# Designing a nanobody against a Rap1a immunity protein domain-containing protein

The target, a Rap1a immunity protein domain-containing protein from Devosia: MRGLALTATLFLVSPVAAEEPSAWQQQKCALYIDAWARALDSIGSDDINYNFLATNENFIASGCTEQIAICPRSNQERDIADLITLVMMNEGAASTFLPFRCPAE

The starting nanobody, numbered sequentially along its chain: QVQLVESGGGLVQPGGRLRLSCAASGFDFSTYPMQWYRQSPGTERELVAAILPISGISDYGDSVKGRFTISRDNAKTTVYLEMNSLKPEDTATYYCSADVRNPQYWGRGTQVTVSS

Folding the sequences together gives this model.
Amino acid sequence: MRGLALTATLFLVSPVAAEEPSAWQQQKCALYIDAWARALDSIGSDDINYNFLATNENFIASGCTEQIAICPRSNQERDIADLITLVMMNEGAASTFLPFRCPAE
Amino acid sequence: QVQLVESGGGLVQPGGRLRLSCAASGFDFSTYPMQWYRQSPGTERELVAAILPISGISDYGDSVKGRFTISRDNAKTTVYLEMNSLKPEDTATYYCSADVRNPQYWGRGTQVTVSS
């Protein structure tokens, strides 16, 4: 009796390759980066928690796609978040693009 | 492959100075935070210093503020730790770390020993 070893080509789903971000997603992140840098320069960072800074820069490094909550707590943090929000929404970004939200207490 | 190679550790007297270097390769160095950690035997690894890629803002552990300075050179893909006014309590293995957002990468460490 001949054994037919049919190699079942089980096409395993490849590890998800990172999709190229859309042109609009790239534009939004470039605008966010510019708004972030200008807000820091304009408002300053003397009363900003390091974690607020780090979380924003990690968001940027993800291509502005990481789904995290960045809760502004100091006056400077809130001013920065408000300025970025205004700039981004004026450029047509949906409010859901922005990472600024605070967990419920 | 991400590689982080620390150097510049050694034996130094109290009040002395050292400069640690961490040569980085295998990732886009200019887009990610860099950090120094340290660990003494029997203790948890602790953050010593961190530096952000865009703002360039640094943060320090309380025990090293005013004595240690972190810096980065994107052209050389290298992060530095200047260590001044060294104390016996600074004796530890010092690790370079890159936060490349899952996973975090680590060097092998360099030993710093502060002893009279």

Every structure and effect described here comes from a computational prediction, not a measurement.

## Step 1: Leu52Val

Problem: What happens when Leu52, in the binder's CDR2, is shortened to valine?

Solution: The variant ranks lower, so Leu52 stays. Leucine rests against the target's Tyr50, Leu53, Ala54 and Glu57, while the valine version has no reliable predicted placement. A shorter side chain probably cannot span this largely nonpolar stretch of helix.

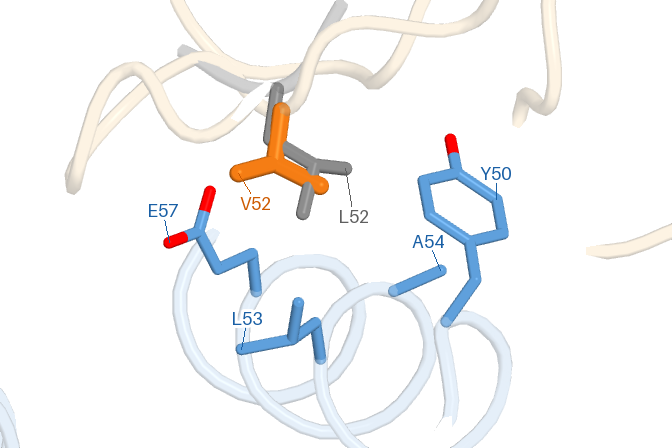
Leu52Val beside the target's Tyr50, Leu53, Ala54 and Glu57, with the old side chain gray, the new one orange and target residues blue. Dashes in these pictures mark polar contacts in a single prediction; the description keeps to bonds found in a majority of the models.

## Step 2: Arg101Asn

Problem: Can asparagine stand in for Arg101 in the binder's CDR3?

Solution: Arg101Asn ranks lower and is dropped. Arginine lies against the target's Asn58 and forms a salt bridge with its Glu66. With asparagine, the predicted complex becomes uncertain, perhaps because a short, neutral amide offers neither the charge nor much nonpolar surface.

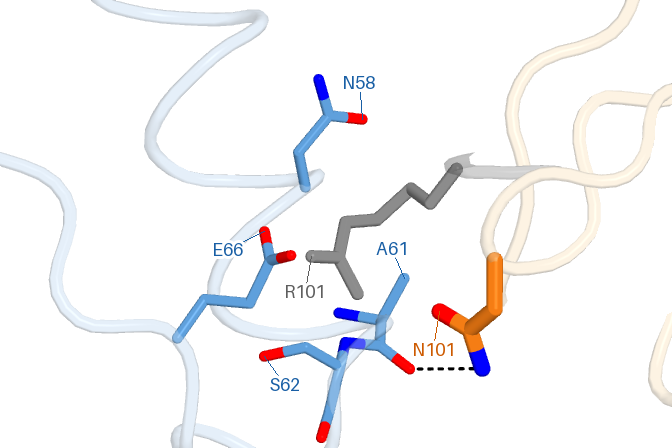
Arg101Asn with the target's Asn58, Ala61, Ser62 and Glu66.

## Step 3: Ser58Ala

Problem: What does removing the hydroxyl from the binder's Ser58, in CDR2, do?

Solution: The design ranks higher and becomes the parent sequence. Serine and alanine both only graze the target's Tyr50, so local contacts do not explain the gain. Elsewhere, the binder's Arg101 now meets the target's Ala61, which may reflect a small shift in how the nanobody sits.

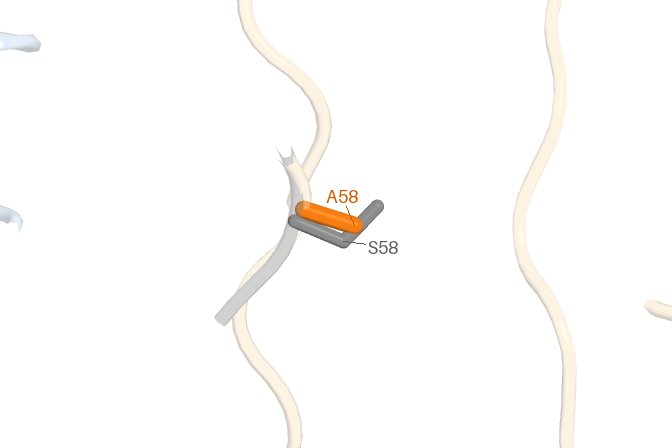
Ser58Ala, with no target residue close enough to be drawn.

## Step 4: Ser55Asp

Problem: How does aspartate fare in place of the binder's Ser55, in CDR2?

Solution: It ranks far lower, and serine is kept. Ser55 hydrogen-bonds to the target's Glu57 through both backbone and side chain, whereas the variant cannot be placed with confidence. Aspartate likely hurts by replacing a hydrogen-bond donor with a negative charge beside another negative charge.

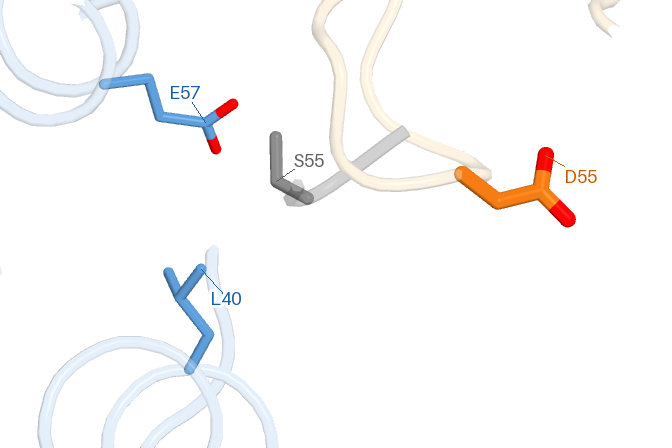
Ser55Asp laid onto the earlier design's pose, with the target's Leu40 and Glu57.

## Step 5: Pro33Tyr

Problem: What follows when Pro33, in the binder's CDR1, becomes tyrosine?

Solution: The result ranks far lower and is discarded. Proline just brushes the target's Asn58, and tyrosine leaves the prediction without a dependable arrangement. Its large, rigid ring may not fit the space available.

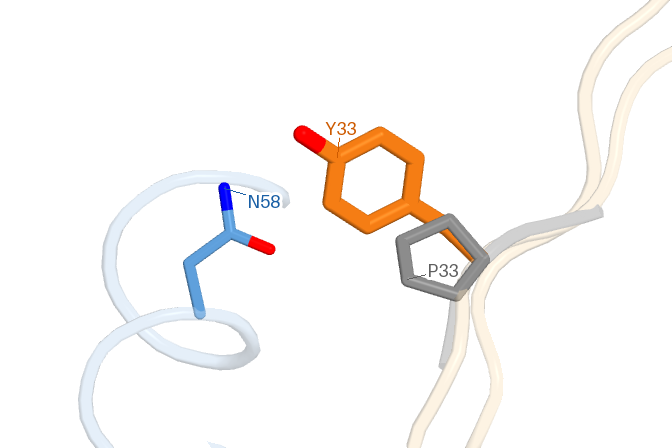
Pro33Tyr laid onto the earlier design's pose, with the target's Asn58.

## Step 6: Thr31Ser

Problem: Does it matter if Thr31, in the binder's CDR1, loses its methyl group?

Solution: Thr31Ser ranks lower, leaving the parent sequence unchanged. Threonine sits against the target's Ala61, and the serine variant has no trustworthy placement. The methyl may supply a small nonpolar contact that this particular parent sequence depends on.

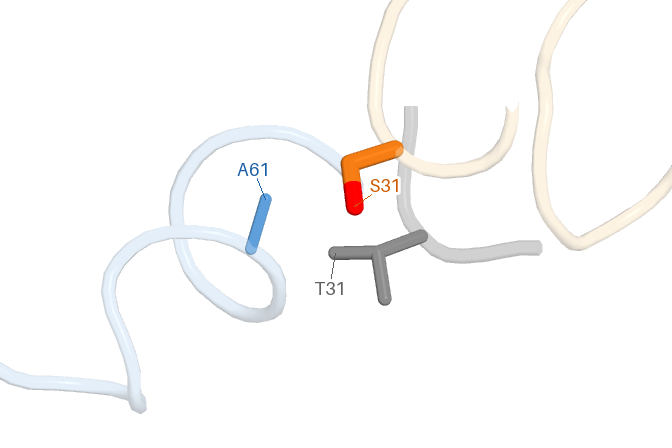
Thr31Ser beside the target's Ala61.

## Step 7: Ser55Gly

Problem: What is the effect of glycine at the binder's position 55?

Solution: This substitution ranks far lower and is not kept. Serine's hydrogen bonds to the target's Glu57 give way to an uncertain complex. Glycine brings no charge, so repulsion cannot be the whole story at this position. The missing hydroxyl probably matters, and glycine may also loosen the loop.

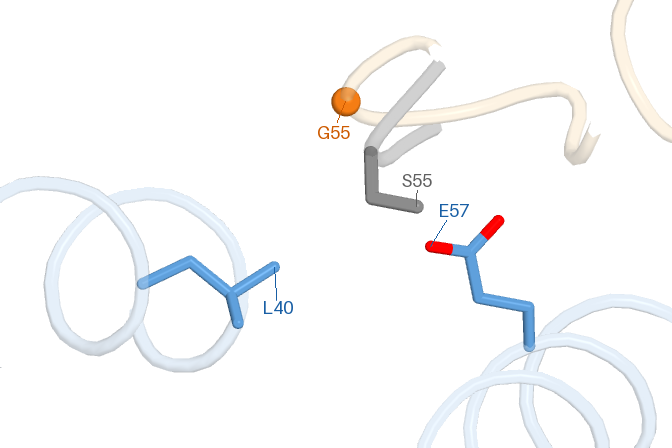
Ser55Gly laid onto the earlier design's pose, with the target's Leu40 and Glu57.

## Step 8: Pro33Glu

Problem: How does the design respond to glutamate at the binder's position 33?

Solution: Pro33Glu ranks higher and joins Ser58Ala in the parent sequence. Where proline only skimmed the target's Asn58, glutamate lies against the target's Tyr50 and hydrogen-bonds to it. The binder's Ala50 also gains contact with that tyrosine.

There are losses too: the binder's Thr31 and Arg101 ease away from the target's Ala61, and its Ile54 from the target's Trp36. The new contacts apparently outweigh them. Slimmer and more flexible than the tyrosine tried here, glutamate seems able to bring an acceptor to the target's phenolic hydroxyl.

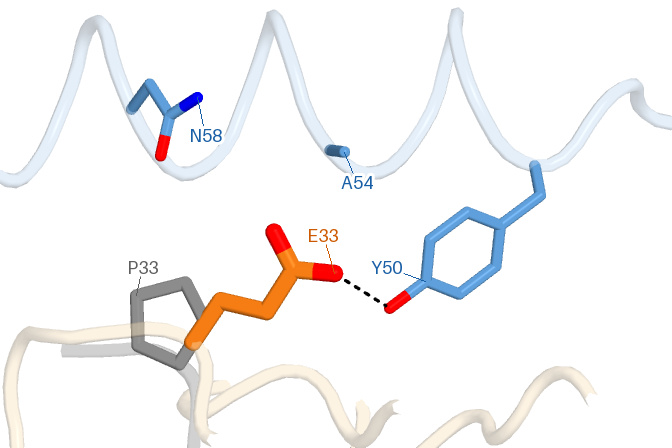
Pro33Glu with the target's Tyr50, Ala54 and Asn58.

## Step 9: Arg101Leu

Problem: What if the binder's Arg101 becomes a nonpolar leucine?

Solution: Leucine ranks higher and is carried forward. In the parent sequence, arginine no longer has its salt bridge and makes only glancing contact with the target's Asn58. Leucine settles against the target's Asn58, Ala61 and Ser62, and the binder's Thr31 regains its contact with Ala61. Given the earlier result with asparagine, the benefit probably comes from nonpolar bulk rather than shortening alone.

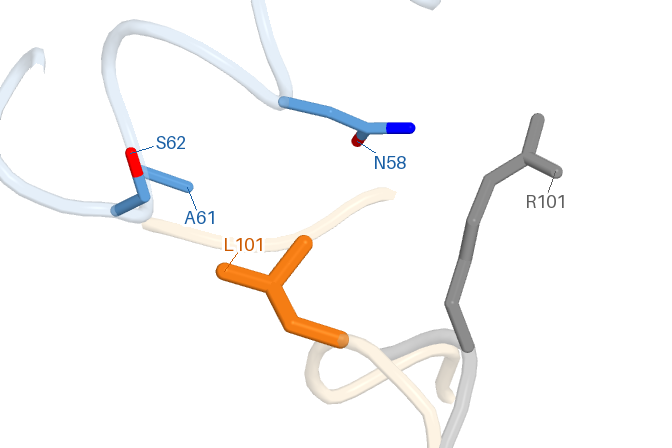
Arg101Leu with the target's Asn58, Ala61 and Ser62, the old binder laid onto the new pose.

## Step 10: Ile54Val

Problem: How does trimming the binder's Ile54, in CDR2, to valine play out?

Solution: The two rank about the same, and isoleucine stays. Both touch the target's Glu57 and make a backbone hydrogen bond to it. Valine trades contact with the target's Ile60 for contact with its Trp36, seemingly an even exchange between nonpolar neighbors.

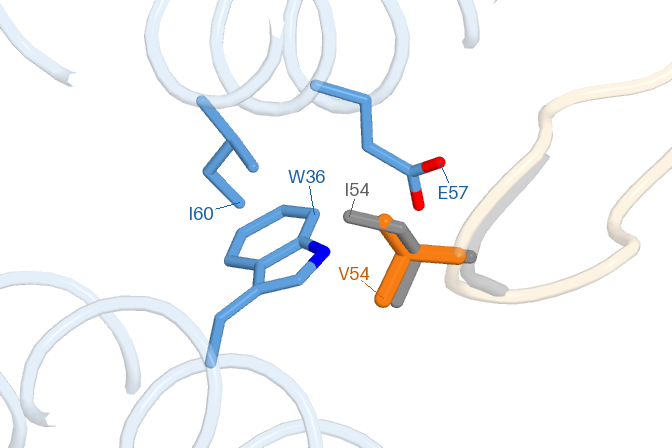
Ile54Val with the target's Trp36, Glu57 and Ile60.

## Step 11: Thr31Lys

Problem: What does a long, positively charged lysine do at the binder's position 31?

Solution: The ranking is essentially unchanged, so Thr31 remains. Threonine rests on the target's Ala61, while lysine hardly reaches it. That contact appears dispensable in this parent sequence.

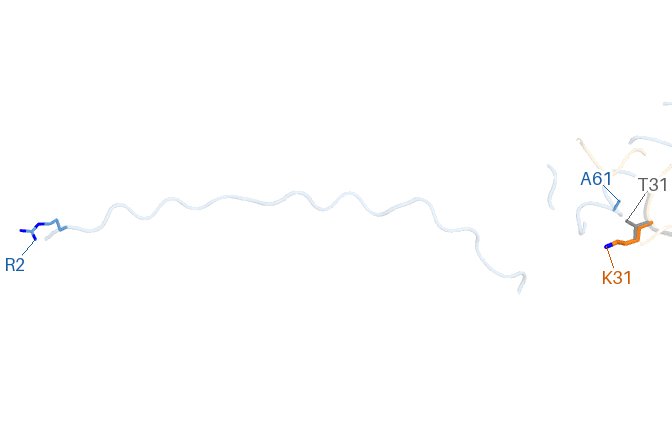
Thr31Lys with the target's Arg2 and Ala61.

## Step 12: Asn102Asp

Problem: What comes of turning Asn102, in the binder's CDR3, into aspartate?

Solution: The variant ranks far lower and is set aside. Neither residue makes steady contact with the target, so the effect looks indirect. The binder's neighboring Leu101 loses its contacts with the target's Asn58 and Ala61, and the binder's Thr31 also leaves Ala61. The new charge may reshape CDR3 or be unwelcome near an acidic target.

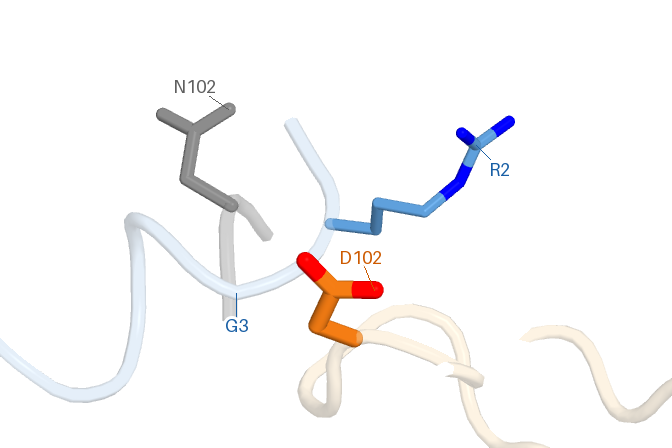
Asn102Asp with the target's Arg2 and Gly3, the old binder laid onto the new pose.

## Step 13: Tyr32Phe

Problem: Does the hydroxyl of Tyr32, in the binder's CDR1, make a difference?

Solution: Phenylalanine ranks about level with tyrosine, which is retained. Either ring lies against the target's Ala61, suggesting that the aromatic surface does the work and the hydroxyl adds little.

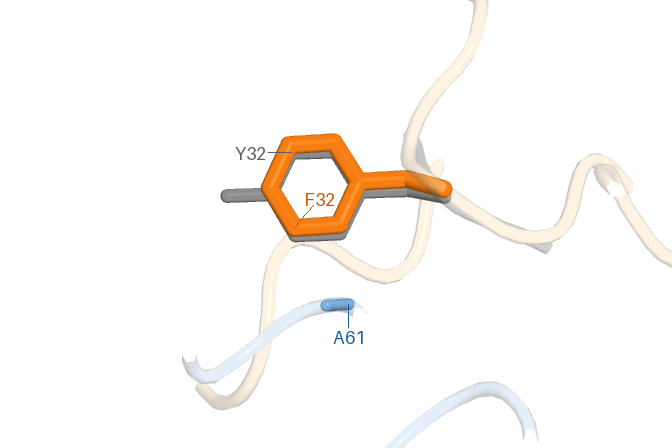
Tyr32Phe beside the target's Ala61.

## Step 14: Ser55Thr

Problem: How does threonine compare with serine at the binder's position 55?

Solution: Threonine ranks lower and is not adopted. It preserves both the backbone and side-chain hydrogen bonds to the target's Glu57, so the contacts do not account for the drop. Keeping the hydroxyl may be why it costs less than aspartate or glycine, while the extra methyl could crowd the site or strain the loop.

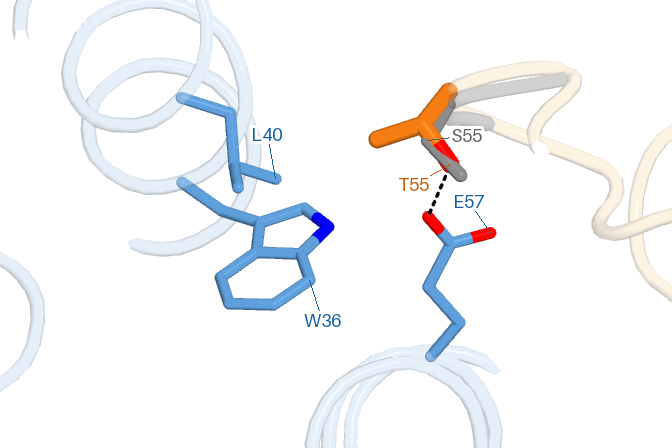
Ser55Thr with the target's Trp36, Leu40 and Glu57.

## Step 15: Ile57Trp

Problem: What happens when the binder's Ile57, in CDR2, grows into tryptophan?

Solution: Ile57Trp ranks far lower, so isoleucine stays. Isoleucine touches the target's Leu53, and tryptophan keeps that contact while also reaching the target's Ser45 and Tyr50. The wider footprint does not explain the fall, though the bulky ring may fit awkwardly. Touching more of the target does not guarantee stronger predicted binding.

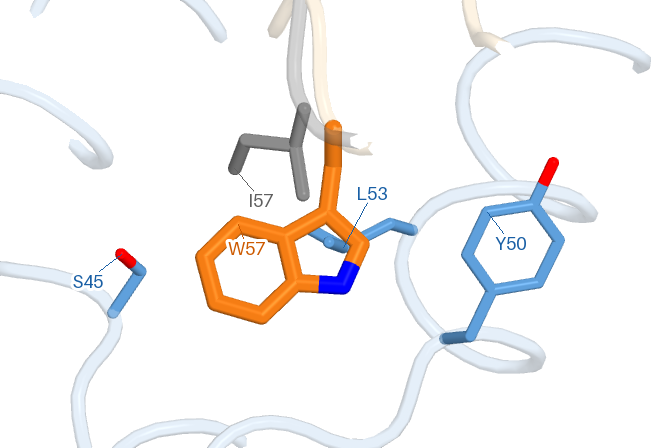
Ile57Trp with the target's Ser45, Tyr50 and Leu53.

## Step 16: Pro53Leu

Problem: Can leucine take the place of Pro53 in the binder's CDR2?

Solution: With leucine the design ranks far lower, and proline is kept. Pro53 sits against the target's Glu57, but the variant yields no convincing complex. Proline restricts the backbone, so it plausibly holds the binder's Ile54 and Ser55 in position for their hydrogen bonds. Leucine may also simply be too large.

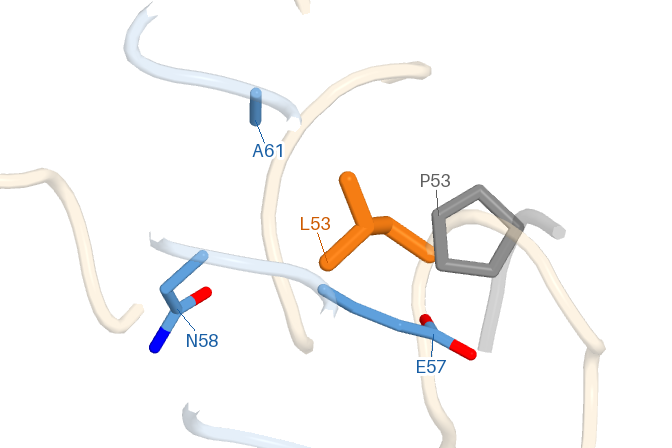
Pro53Leu with the target's Glu57, Asn58 and Ala61.

## Step 17: Thr31Ser

Problem: What does the binder's Thr31Ser do now that the parent sequence carries Glu33 and Leu101?

Solution: This time it ranks about the same, and threonine stays. The contact with the target's Ala61 fades to a light touch, as it does with lysine. The contrast with step 6 suggests that the interface now has enough support elsewhere to spare the methyl. A substitution's effect can depend on the sequence around it.

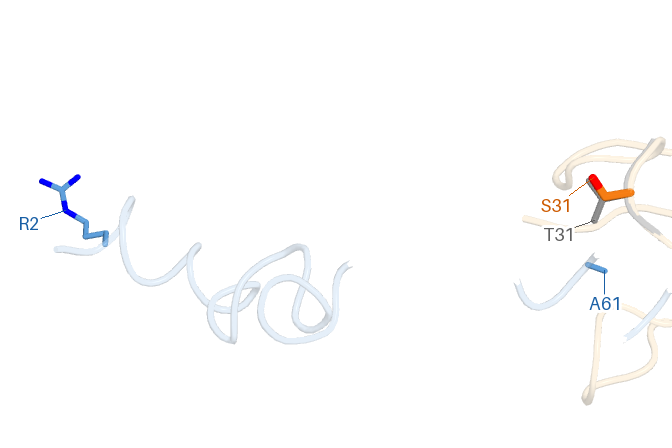
Thr31Ser with the target's Arg2 and Ala61.

## Step 18: Tyr32Met

Problem: How does a flexible methionine perform in place of the binder's Tyr32?

Solution: Methionine ranks lower and is rejected. It scarcely meets the target's Ala61, where tyrosine rests firmly, and the binder's Thr31 and Leu101 lose their contacts with that alanine too. Since phenylalanine is tolerated, a flat, rigid ring probably helps organize this part of the interface.

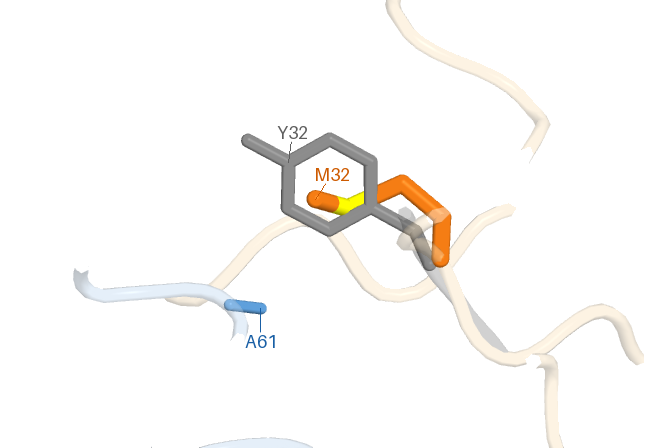
Tyr32Met beside the target's Ala61.

## The final sequence

The best design is the one from step 9, carrying Pro33Glu/Ser58Ala/Arg101Leu. It ranks far higher than the starting nanobody, and its predicted interface is moderately confident.

Its sequence: QVQLVESGGGLVQPGGRLRLSCAASGFDFSTYEMQWYRQSPGTERELVAAILPISGIADYGDSVKGRFTISRDNAKTTVYLEMNSLKPEDTATYYCSADVLNPQYWGRGTQVTVSS

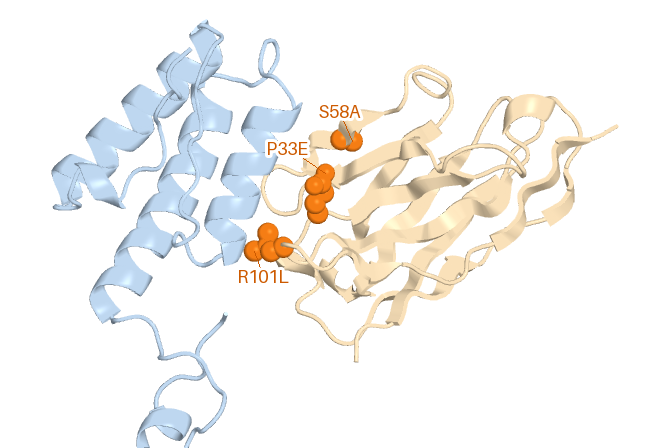
The whole final complex, with the target pale blue, the binder pale orange and the side chains that differ from the start as orange spheres.

## What this target wants from a binder

The predictions favor a binder that follows the target's helical surface from Tyr50 to Ser62. At the Tyr50 end, they favor glutamate at binder position 33 to hydrogen-bond with the tyrosine, supported by contacts from the binder's Ala50 and Asp59. The binder's Leu52 covers the target's Tyr50, Leu53, Ala54 and Glu57, and its Ile57 adds a contact with Leu53. Alanine is preferred to serine at binder position 58, for reasons that remain unclear.

The target's Glu57 is the polar center of the site. Here the predictions favor proline at binder position 53, isoleucine or valine at 54, and serine at 55, which together supply close contact and hydrogen bonds from backbone and hydroxyl.

Around the target's Ala61, they favor an aromatic ring at binder position 32 and leucine at 101, which also reaches the target's Asn58 and Ser62. Binder position 31 accepts threonine, serine or lysine once Glu33 and Leu101 are present.

The predictions disfavor aspartate at binder positions 55 and 102, large rings at 33 and 57, shortening Leu52, leucine at 53, methionine at 32 and asparagine at 101. Position 55 looks especially demanding, since glycine and even threonine rank below serine.